The starting design was an antibody Fv with no well-defined position on its target, the small ubiquitin-related modifier (SUMO) of a flowering plant. All structures and binding effects described here were computed rather than measured.

Target sequence: MSATQEEDKKPGDQGPAHINLKVKGQDGNEVFFRIKRATQLKKLMTAYCDRQSVDFNSIAFLFDGRRLRAEQTPDELDMEEGDEIDAMLHQTGGVAIC

Starting design: VH: QVQLVQSGAEVKKPGASVKVSCKGSGYTFTKYSIHWVRQAPGQRLEWIGEISPSRGIARYNQKFKGRVTLTVDISASTAYMELSSLRSEDTAVYYCARQNPGPDAFVIWGQGTLVTVSS VL: DVVMTQSPLSLPVTPGEPASISCRSSQSLLDPQGINDLNWYLQKPGQSPQLLIYGGSNRASGVPDRFSGSGSGTDFTLKISRVEAEDVGVYYCMQNHKYPYTFGQGTKVEIK

A model of the two together, with the target as the first chain:
């Protein structure tokens, strides 16, 4: 199985500009991504959907109780190392408020 | 049942501060952001800002930057909005609202808190 | 800021007649996933706002099917197929596409 992790620059480009993020599906499976803080999260969202063999438009990504938008960056959202993103089926209106 | 209950009406003088509370119940408080919206008499709804209860990270409408502070008390399941250096044009009903991630909208609203600023 | 413009601002209606409210944004509200970041709220007299439509066209739980939303990008419409007395109030469109979130001016619907 080919890796669908988002590729960063070569190892010598490591530093506080990168963070590791976890994407957790509704089934509890976790996928880890390393991404630059300035990179649009579209790259992570696309990579996740490709890995799960699902359409990009079928998954809602949630961070901190809000819908994650593809054009946002970790910097804009003030994300930190190890932060968790939830992935769920899009347009789940009528879902019980938990 | 899920609800947001706000503190009671306030009357303040210009230059004072006000702190409005918003207590959430019937749900896991840390899973949802709380937004603040106000409505001056005869005016449209105006978004003030939002706060993430789990991290305490707030975002503000730049119109209010420097005068508004959003905070949370997780142990009390309560969000707070403090507005300082009050002016007469700050007279408004202040609402808290919970954003639901699925609909991505303000599904649950508090009852509103009237803040009157008069000399 | 994204400017939200509603028309008309005042809409007197006869019970049983249809009503239509337009909302335009100064920039597209369509996100890369094909979702329109446009919500409609009703504020009945003396009450807090209540959600009617989210994502441009999705009816919120408990909202009667006489309410429908349509449009995409910059032009959106809320329709009430047959207005009832309980529908009086001020209708607001709101964008949650870019900070700061912004509302339209409101459309006051009243029975004439």
């Amino acid at each position: 199985m080919s890796a669908t992790q988002e590729e960063d620059k070569k190892p010598g480009d490591q530093g506080p500009a990168h963070i590791n993020l976890k994407v957790k599906g509704q089934d509890g499976n976790e996928v880890f991504f390393r991404i630059k803080r300035a990179t649009q999260l579209k790259k992570l969202m696309t990579a996740y959907c490709d890995r799960q063999s699902v359409d990009f438009n079928s998954i809602a990504f949630l961070f901190d109780g809000r819908r994650l938008r593809a054009e946002q960056t970790p910097d804009e959202l003030d994300m930190e190392e190890g932060d968790e993103i939830d992935a769920m089926l899009h347009q789940t209106g009528g879902v019980a408020i938990c | 049942q899920v609800q947001l209950v706000q503190s009671g009406a306030e009357v303040k003088k210009p230059g004072a501060s006000v702190k409005v509370s918003c207590k959430g119940s019937g749900y896991t408080f840390t899973k949802y952001s709380i937004h603040w919206v106000r409505q001056a008499p005869g005016q449209r709804l105006e978004w003030i800002g939002e706060i993430s209860p789990s991290r305490g990270i707030a975002r503000y409408n730049q119109k209010f930057k420097g005068r508004v502070t959003l905070t949370v008390d997780i142990s009390a399941s309560t969000a707070y909005m403090e507005l300082s250096s009050l002016r007469s044009e700050d007279t408004a009903v202040y609402y808290c609202a919970r954003q639901n991630p699925g609909p991505d909208a303000f599904v649950i609203w508090g009852q509103g808190t009237l803040v009157t600023v008069s000399s | 800021d994204v400017v939200m413009t509603q028309s008309p601002l005042s809409l007197p209606v006869t019970p049983g007649e249809p009503a239509s409210i337009s909302c335009r944004s100064s920039q597209s509200l369509l996100d890369p996933q094909g979702i329109n970041d446009l919500n409609w709220y009703l504020q009945k007299p003396g009450q807090s706002p209540q959600l009617l439509i989210y994502g441009g066209s999705n009816r919120a739980s408990g909202v009667p099917d006489r309410f429908s939303g349509s449009g995409s990008g910059t032009d959106f419409t809320l329709k009430i197929s047959r207005v009832e007395a309980e529908d009086v109030g001020v209708y607001y469109c709101m964008q949650n596409h870019k900070y700061p979130y912004t509302f339209g001016q409101g459309t006051k619907v009243e029975i004439k």

HC and LC mark the antibody's heavy and light chains, and numbering runs sequentially along each chain.

The first variant, HC S52T, added a methyl group to a CDR-H2 serine. With the starting pose uncertain, neither this serine nor any other residue had assignable contacts. Predicted binding was essentially unchanged, and the Fv still had no settled position.

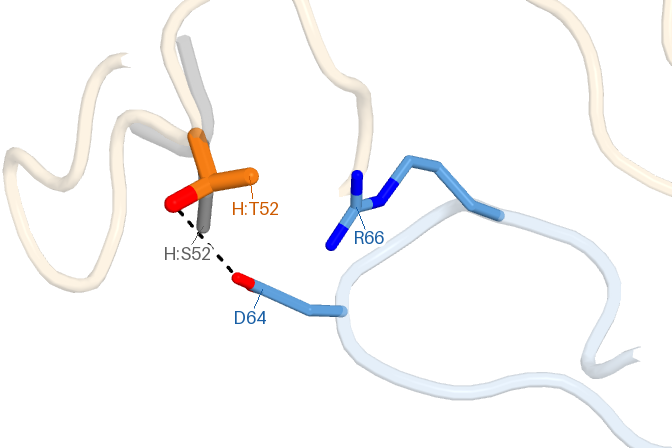
HC S52T with target D64 and R66, showing the old side chain in gray, the new one in orange and target residues in blue. Throughout, dashed lines are the polar contacts of just the one model drawn; the text counts only contacts that most of the models share.

HC S54K put a lysine in place of another serine in that loop. This made little difference to predicted binding. The lysine found no consistent partner on the target, which may be why its charge added nothing.

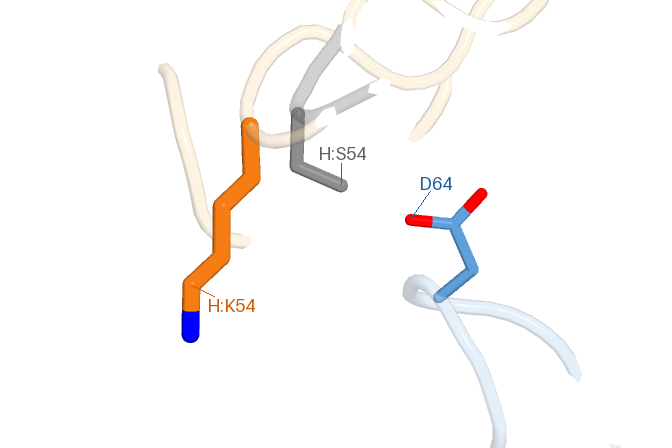
HC S54K, shown with target D64.

LC Q33K and LC Y99K together replaced a CDR-L1 glutamine and a CDR-L3 tyrosine with lysines. The pair was predicted to weaken binding. No reliable pose emerged to explain the loss or assign it to either mutation.

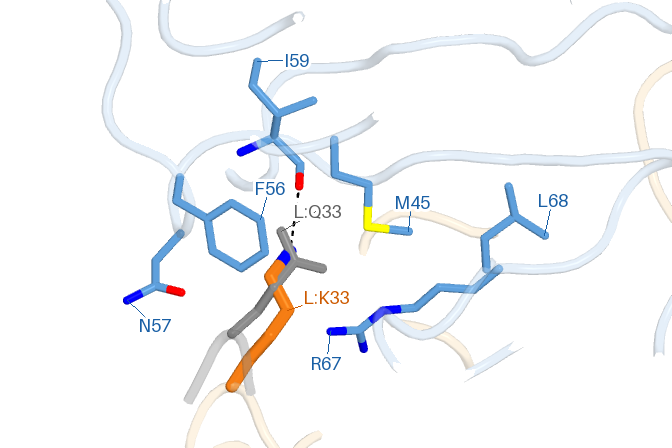
LC Q33K, with target residues including F56, I59 and R67.

HC E50L removed a negative charge from CDR-H2, while HC R55K exchanged one basic side chain for another. Predicted binding was reduced. The complex remained too uncertain to say why.

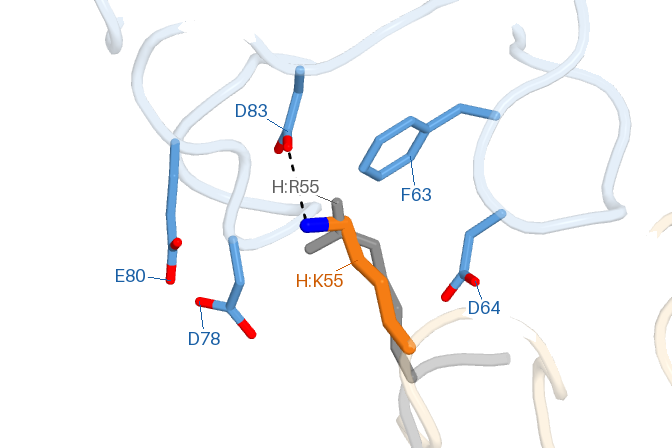
HC R55K, with target residues including F63, D64 and D78.

HC S52R gave the first serine a long, basic replacement. Predicted binding stayed about level. The arginine lay against target D64 but also near target R66, so attraction and repulsion may have cancelled.

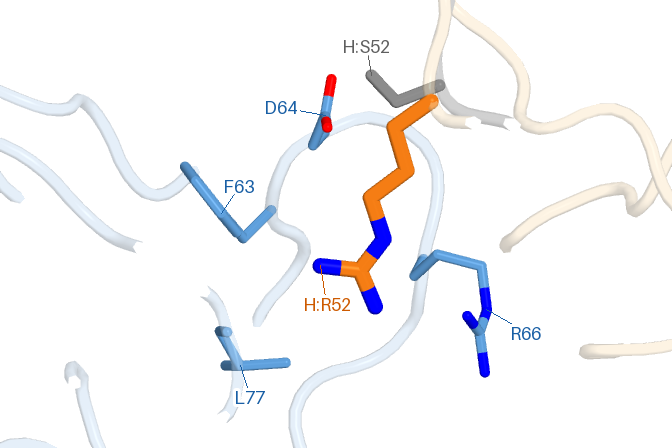
HC S52R, shown with target F63, D64, R66 and L77.

HC S52Y placed an aromatic ring there, accompanied by HC R98N at the base of CDR-H3. This variant was predicted to weaken binding, and it gave no dependable contacts to interpret.

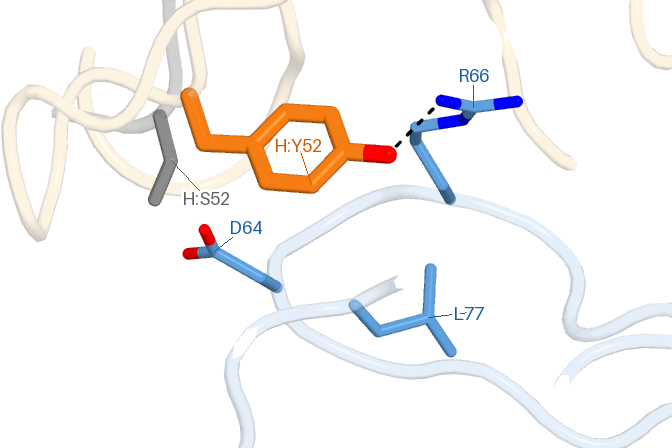
HC S52Y, shown with target D64, R66 and L77.

In CDR-H1, HC Y32W enlarged an aromatic side chain. Predicted binding hardly moved. The tryptophan only grazed target G65, probably too lightly to matter.

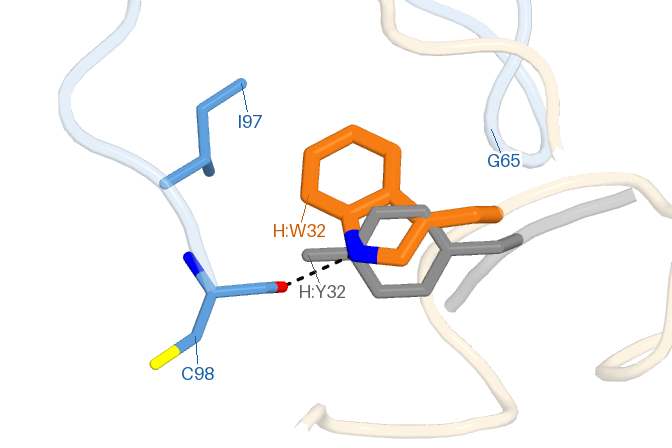
HC Y32W, shown with target G65, I97 and C98.

HC Y32G removed that side chain entirely and was paired with LC Y99K. Predicted binding was reduced, with the pose still unresolved. Both variants containing LC Y99K had now lost ground, although neither tested it alone.

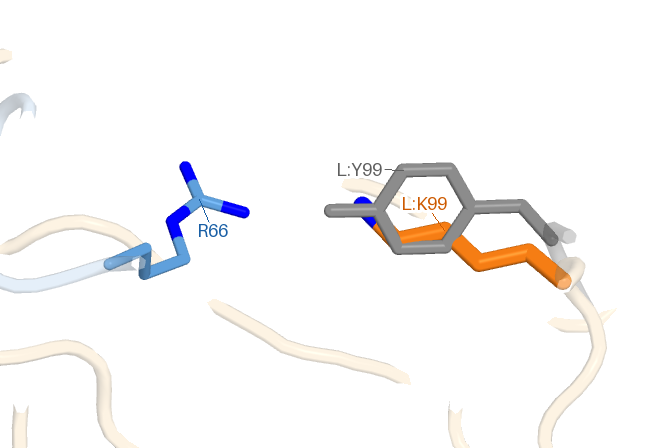
LC Y99K, shown with target R66.

LC D31T exchanged a CDR-L1 aspartate for a small, neutral, branched residue. The mutation was predicted to weaken binding, for no structural reason that could be identified. The starting design remained the parent sequence.

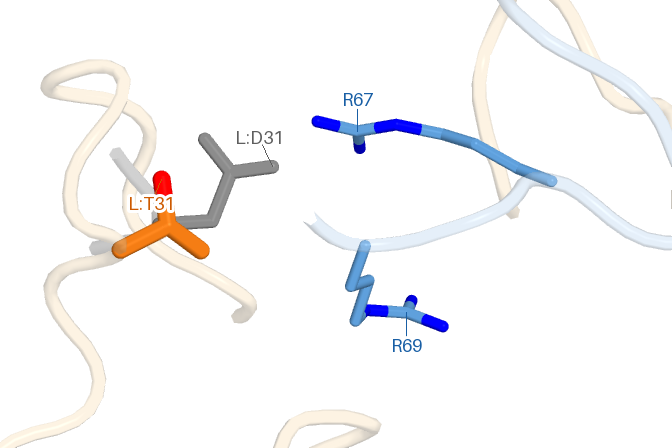
LC D31T, shown with target R67 and R69.

LC D37P in CDR-L1 and LC H97Y in CDR-L3 replaced two more residues whose contacts were unknown. Predicted binding was improved, and this variant became the parent sequence. The Fv now had a defined pose, with both new rings against target R69 and the tyrosine hydrogen-bonded to target E71. The rings may have given the arginine a surface to rest on, and proline may have stiffened its loop, but their contributions could not be separated.

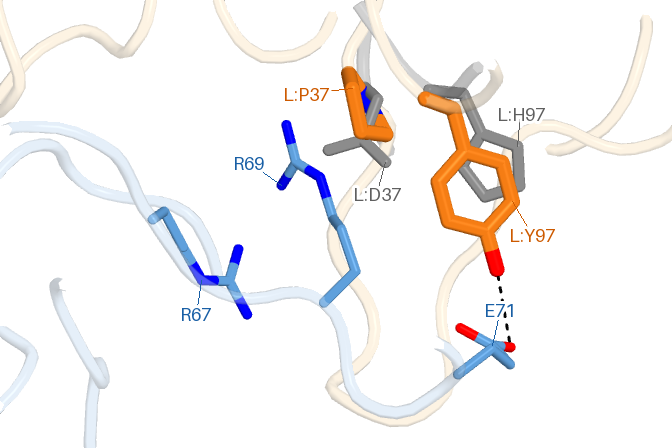
LC H97Y and LC D37P, shown with target R67, R69 and E71.

LC Q33N shortened a glutamine that lay against target M45 and F56 and hydrogen-bonded to target R67 and the backbone of F56 and I59. Predicted binding was sharply reduced, so the glutamine stayed. The variant lost its defined pose altogether. Asparagine keeps the amide but is one methylene shorter, which suggested that reaching the target backbone mattered.

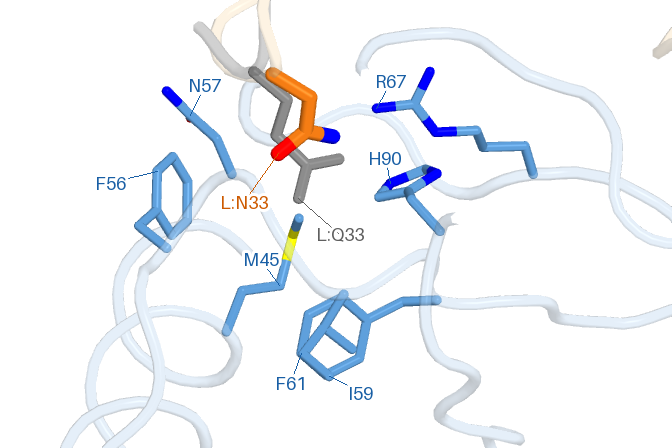
LC Q33N laid onto the parent's pose, with target residues including M45, F56, I59 and R67.

Next door, LC P32L replaced a proline resting on target A70 and E71. It was predicted to strengthen binding and was carried forward. Leucine kept the same partners, while HC R55 gained contact with target E80. A larger nonpolar surface or a freer backbone may have improved the fit, though the local contacts did not settle this.

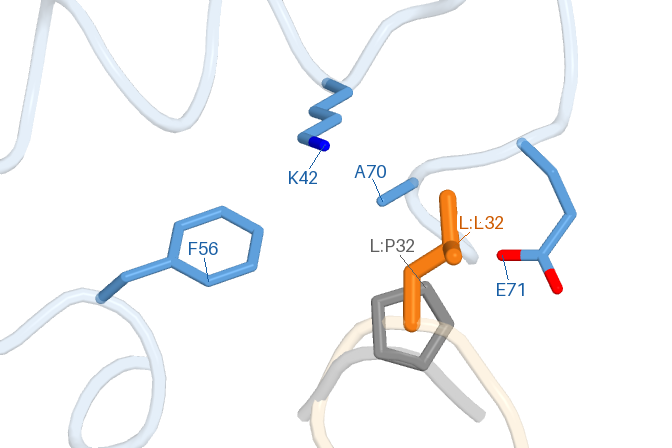
LC P32L, shown with target K42, F56, A70 and E71.

HC D104N neutralized a CDR-H3 aspartate that sat against target R67 and formed a salt bridge with target R69. Predicted binding was reduced, and the mutation was dropped. Asparagine merely brushed the two arginines, and several contacts shifted elsewhere. Because the two side chains are nearly the same size, the lost charge was the likely cause.

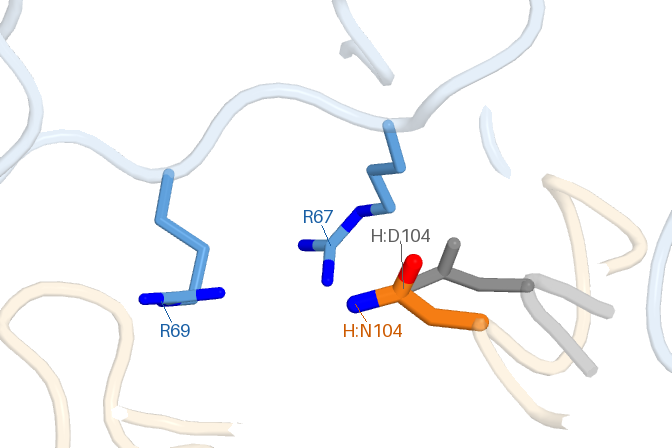
HC D104N, shown with target R67 and R69.

HC S33I replaced a CDR-H1 serine in contact with target R66. Predicted binding improved, and isoleucine entered the parent sequence. It met the same arginine, plausibly covering more of its aliphatic stem. Among other shifts that may have contributed, HC R55 left target E80 for F63 and D64 and hydrogen-bonded to the backbone of target L77.

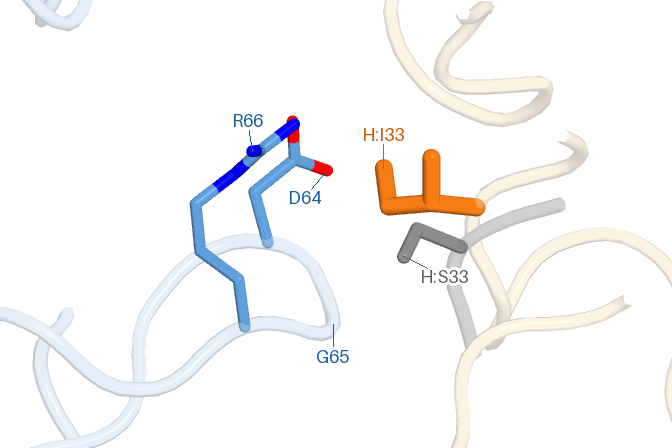
HC S33I, shown with target D64, G65 and R66.

LC D31E lengthened an aspartate that only skimmed target R69 and E71, while LC Q33N again shortened the glutamine bonded to the target backbone. Together they were predicted to weaken binding, and neither was kept. The glutamate formed salt bridges with target R67 and R69. The asparagine still touched target F56 but lacked the backbone hydrogen bonds, a loss the new salt bridges apparently did not offset.

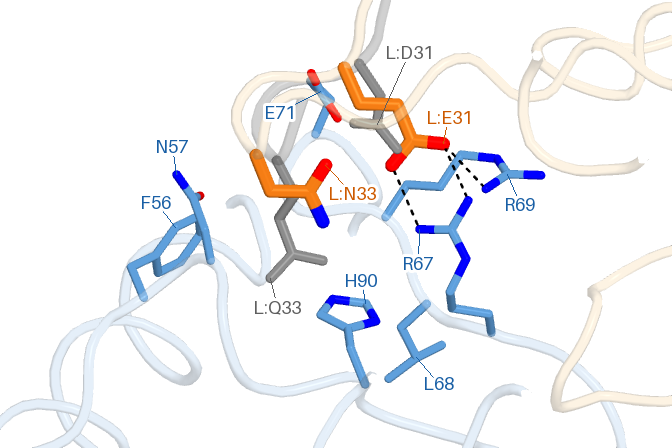
LC Q33N and LC D31E, with target residues including F56, R67, R69 and E71.

HC I57L and LC D31L put leucines at two lightly engaged positions, the first near target D78 and the second near target R69 and E71. Predicted binding was improved, and both joined the parent sequence. Each leucine made fuller contact with those neighbors. LC L32 also reached target K42, and LC Q33 regained its hydrogen bond to target R67. Closer packing seemed to outweigh the loss of LC Y97's side-chain contacts with target R69 and E71.

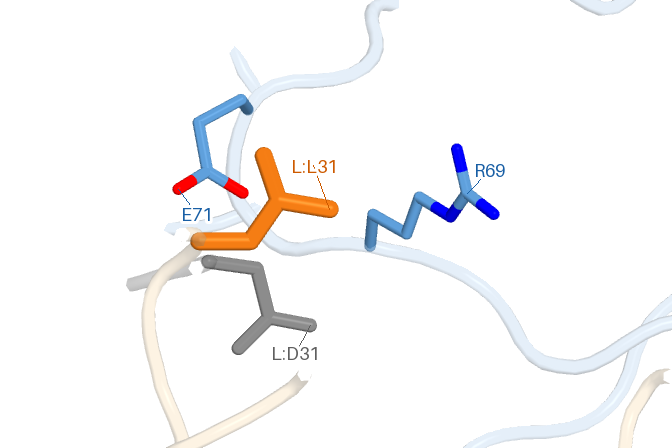
LC D31L, shown with target R69 and E71.

LC L31D returned the leucine lying across target R69 and E71 to aspartate, leaving HC L57 in place. The reversal reduced predicted binding, so LC L31 contributed in its own right and was retained. Aspartate made a salt bridge with target R69, and LC Y97 recovered its contacts, but the carboxylate sat close to the like charge of target E71. Leucine probably suited this mixed-charge patch by covering both side chains without repelling either. Neutrality alone had not helped in the starting design, where threonine was perhaps too small.

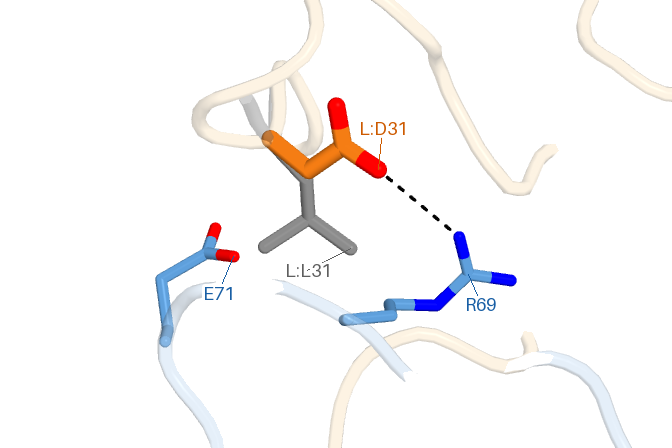
LC L31D, shown with target R69 and E71.

LC L32Y enlarged the leucine touching target K42, A70 and E71, and LC Y99F removed a hydroxyl that hydrogen-bonded to target R66. This variant was predicted to weaken binding and was set aside. The new tyrosine preserved the leucine's contacts, whereas the phenylalanine scarcely reached R66. The missing hydrogen bond was a plausible cause, but LC Q33 and LC I35 also lost contact with target R67, and either mutation could have been responsible.

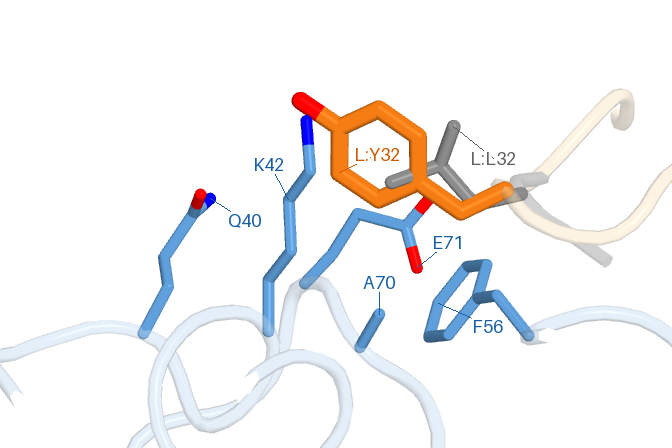
LC L32Y, with target residues including K42, A70 and E71.

The best design overall therefore carried HC S33I and I57L together with LC D31L, P32L, D37P and H97Y. Its predicted binding was greatly improved over the start, and its modelled interface was well defined.

Final design: VH: QVQLVQSGAEVKKPGASVKVSCKGSGYTFTKYIIHWVRQAPGQRLEWIGEISPSRGLARYNQKFKGRVTLTVDISASTAYMELSSLRSEDTAVYYCARQNPGPDAFVIWGQGTLVTVSS VL: DVVMTQSPLSLPVTPGEPASISCRSSQSLLLLQGINPLNWYLQKPGQSPQLLIYGGSNRASGVPDRFSGSGSGTDFTLKISRVEAEDVGVYYCMQNYKYPYTFGQGTKVEIK

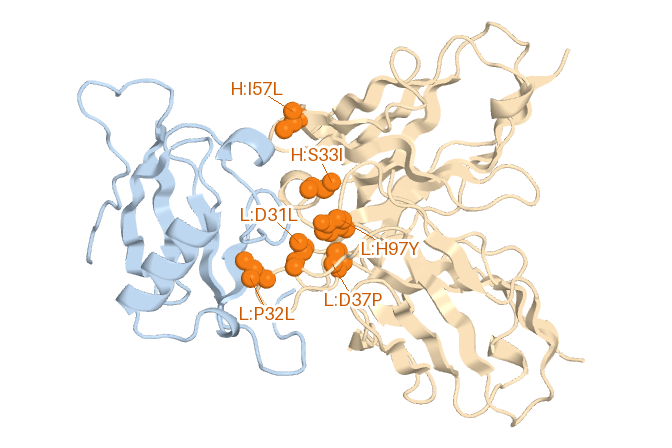
The final complex, with the target in pale blue, the binder in pale orange and side chains that differ from the start as orange spheres.

Taken together, the predictions favored a binder that surrounded the target's charged stretch from D64 to E71 with nonpolar packing and a few well-placed polar groups. Target R66 was met by isoleucine at HC 33, glutamate at HC 50 and a tyrosine hydroxyl at LC 99. Around target R69 to E71, the preference was for an acid at HC 104, leucines at LC 31 and 32, and the jointly introduced LC P37 and Y97. Glutamine at LC 33 supplied the reach to bond with the backbone of target F56 and I59. On the acidic side of the site, HC S52, S54 and R55 engaged target D64, while HC L57 and R59 met target D78, although these roles rested mainly on the modelled contacts.

The predictions argued against shortening LC Q33, neutralizing HC D104, or placing aspartate or threonine at LC 31. Less directly, since the evidence came from paired mutations, they also disfavored replacing LC Y99 or HC E50 and R55. On a surface where opposite charges sat so close together, an added salt bridge did not by itself ensure better predicted binding.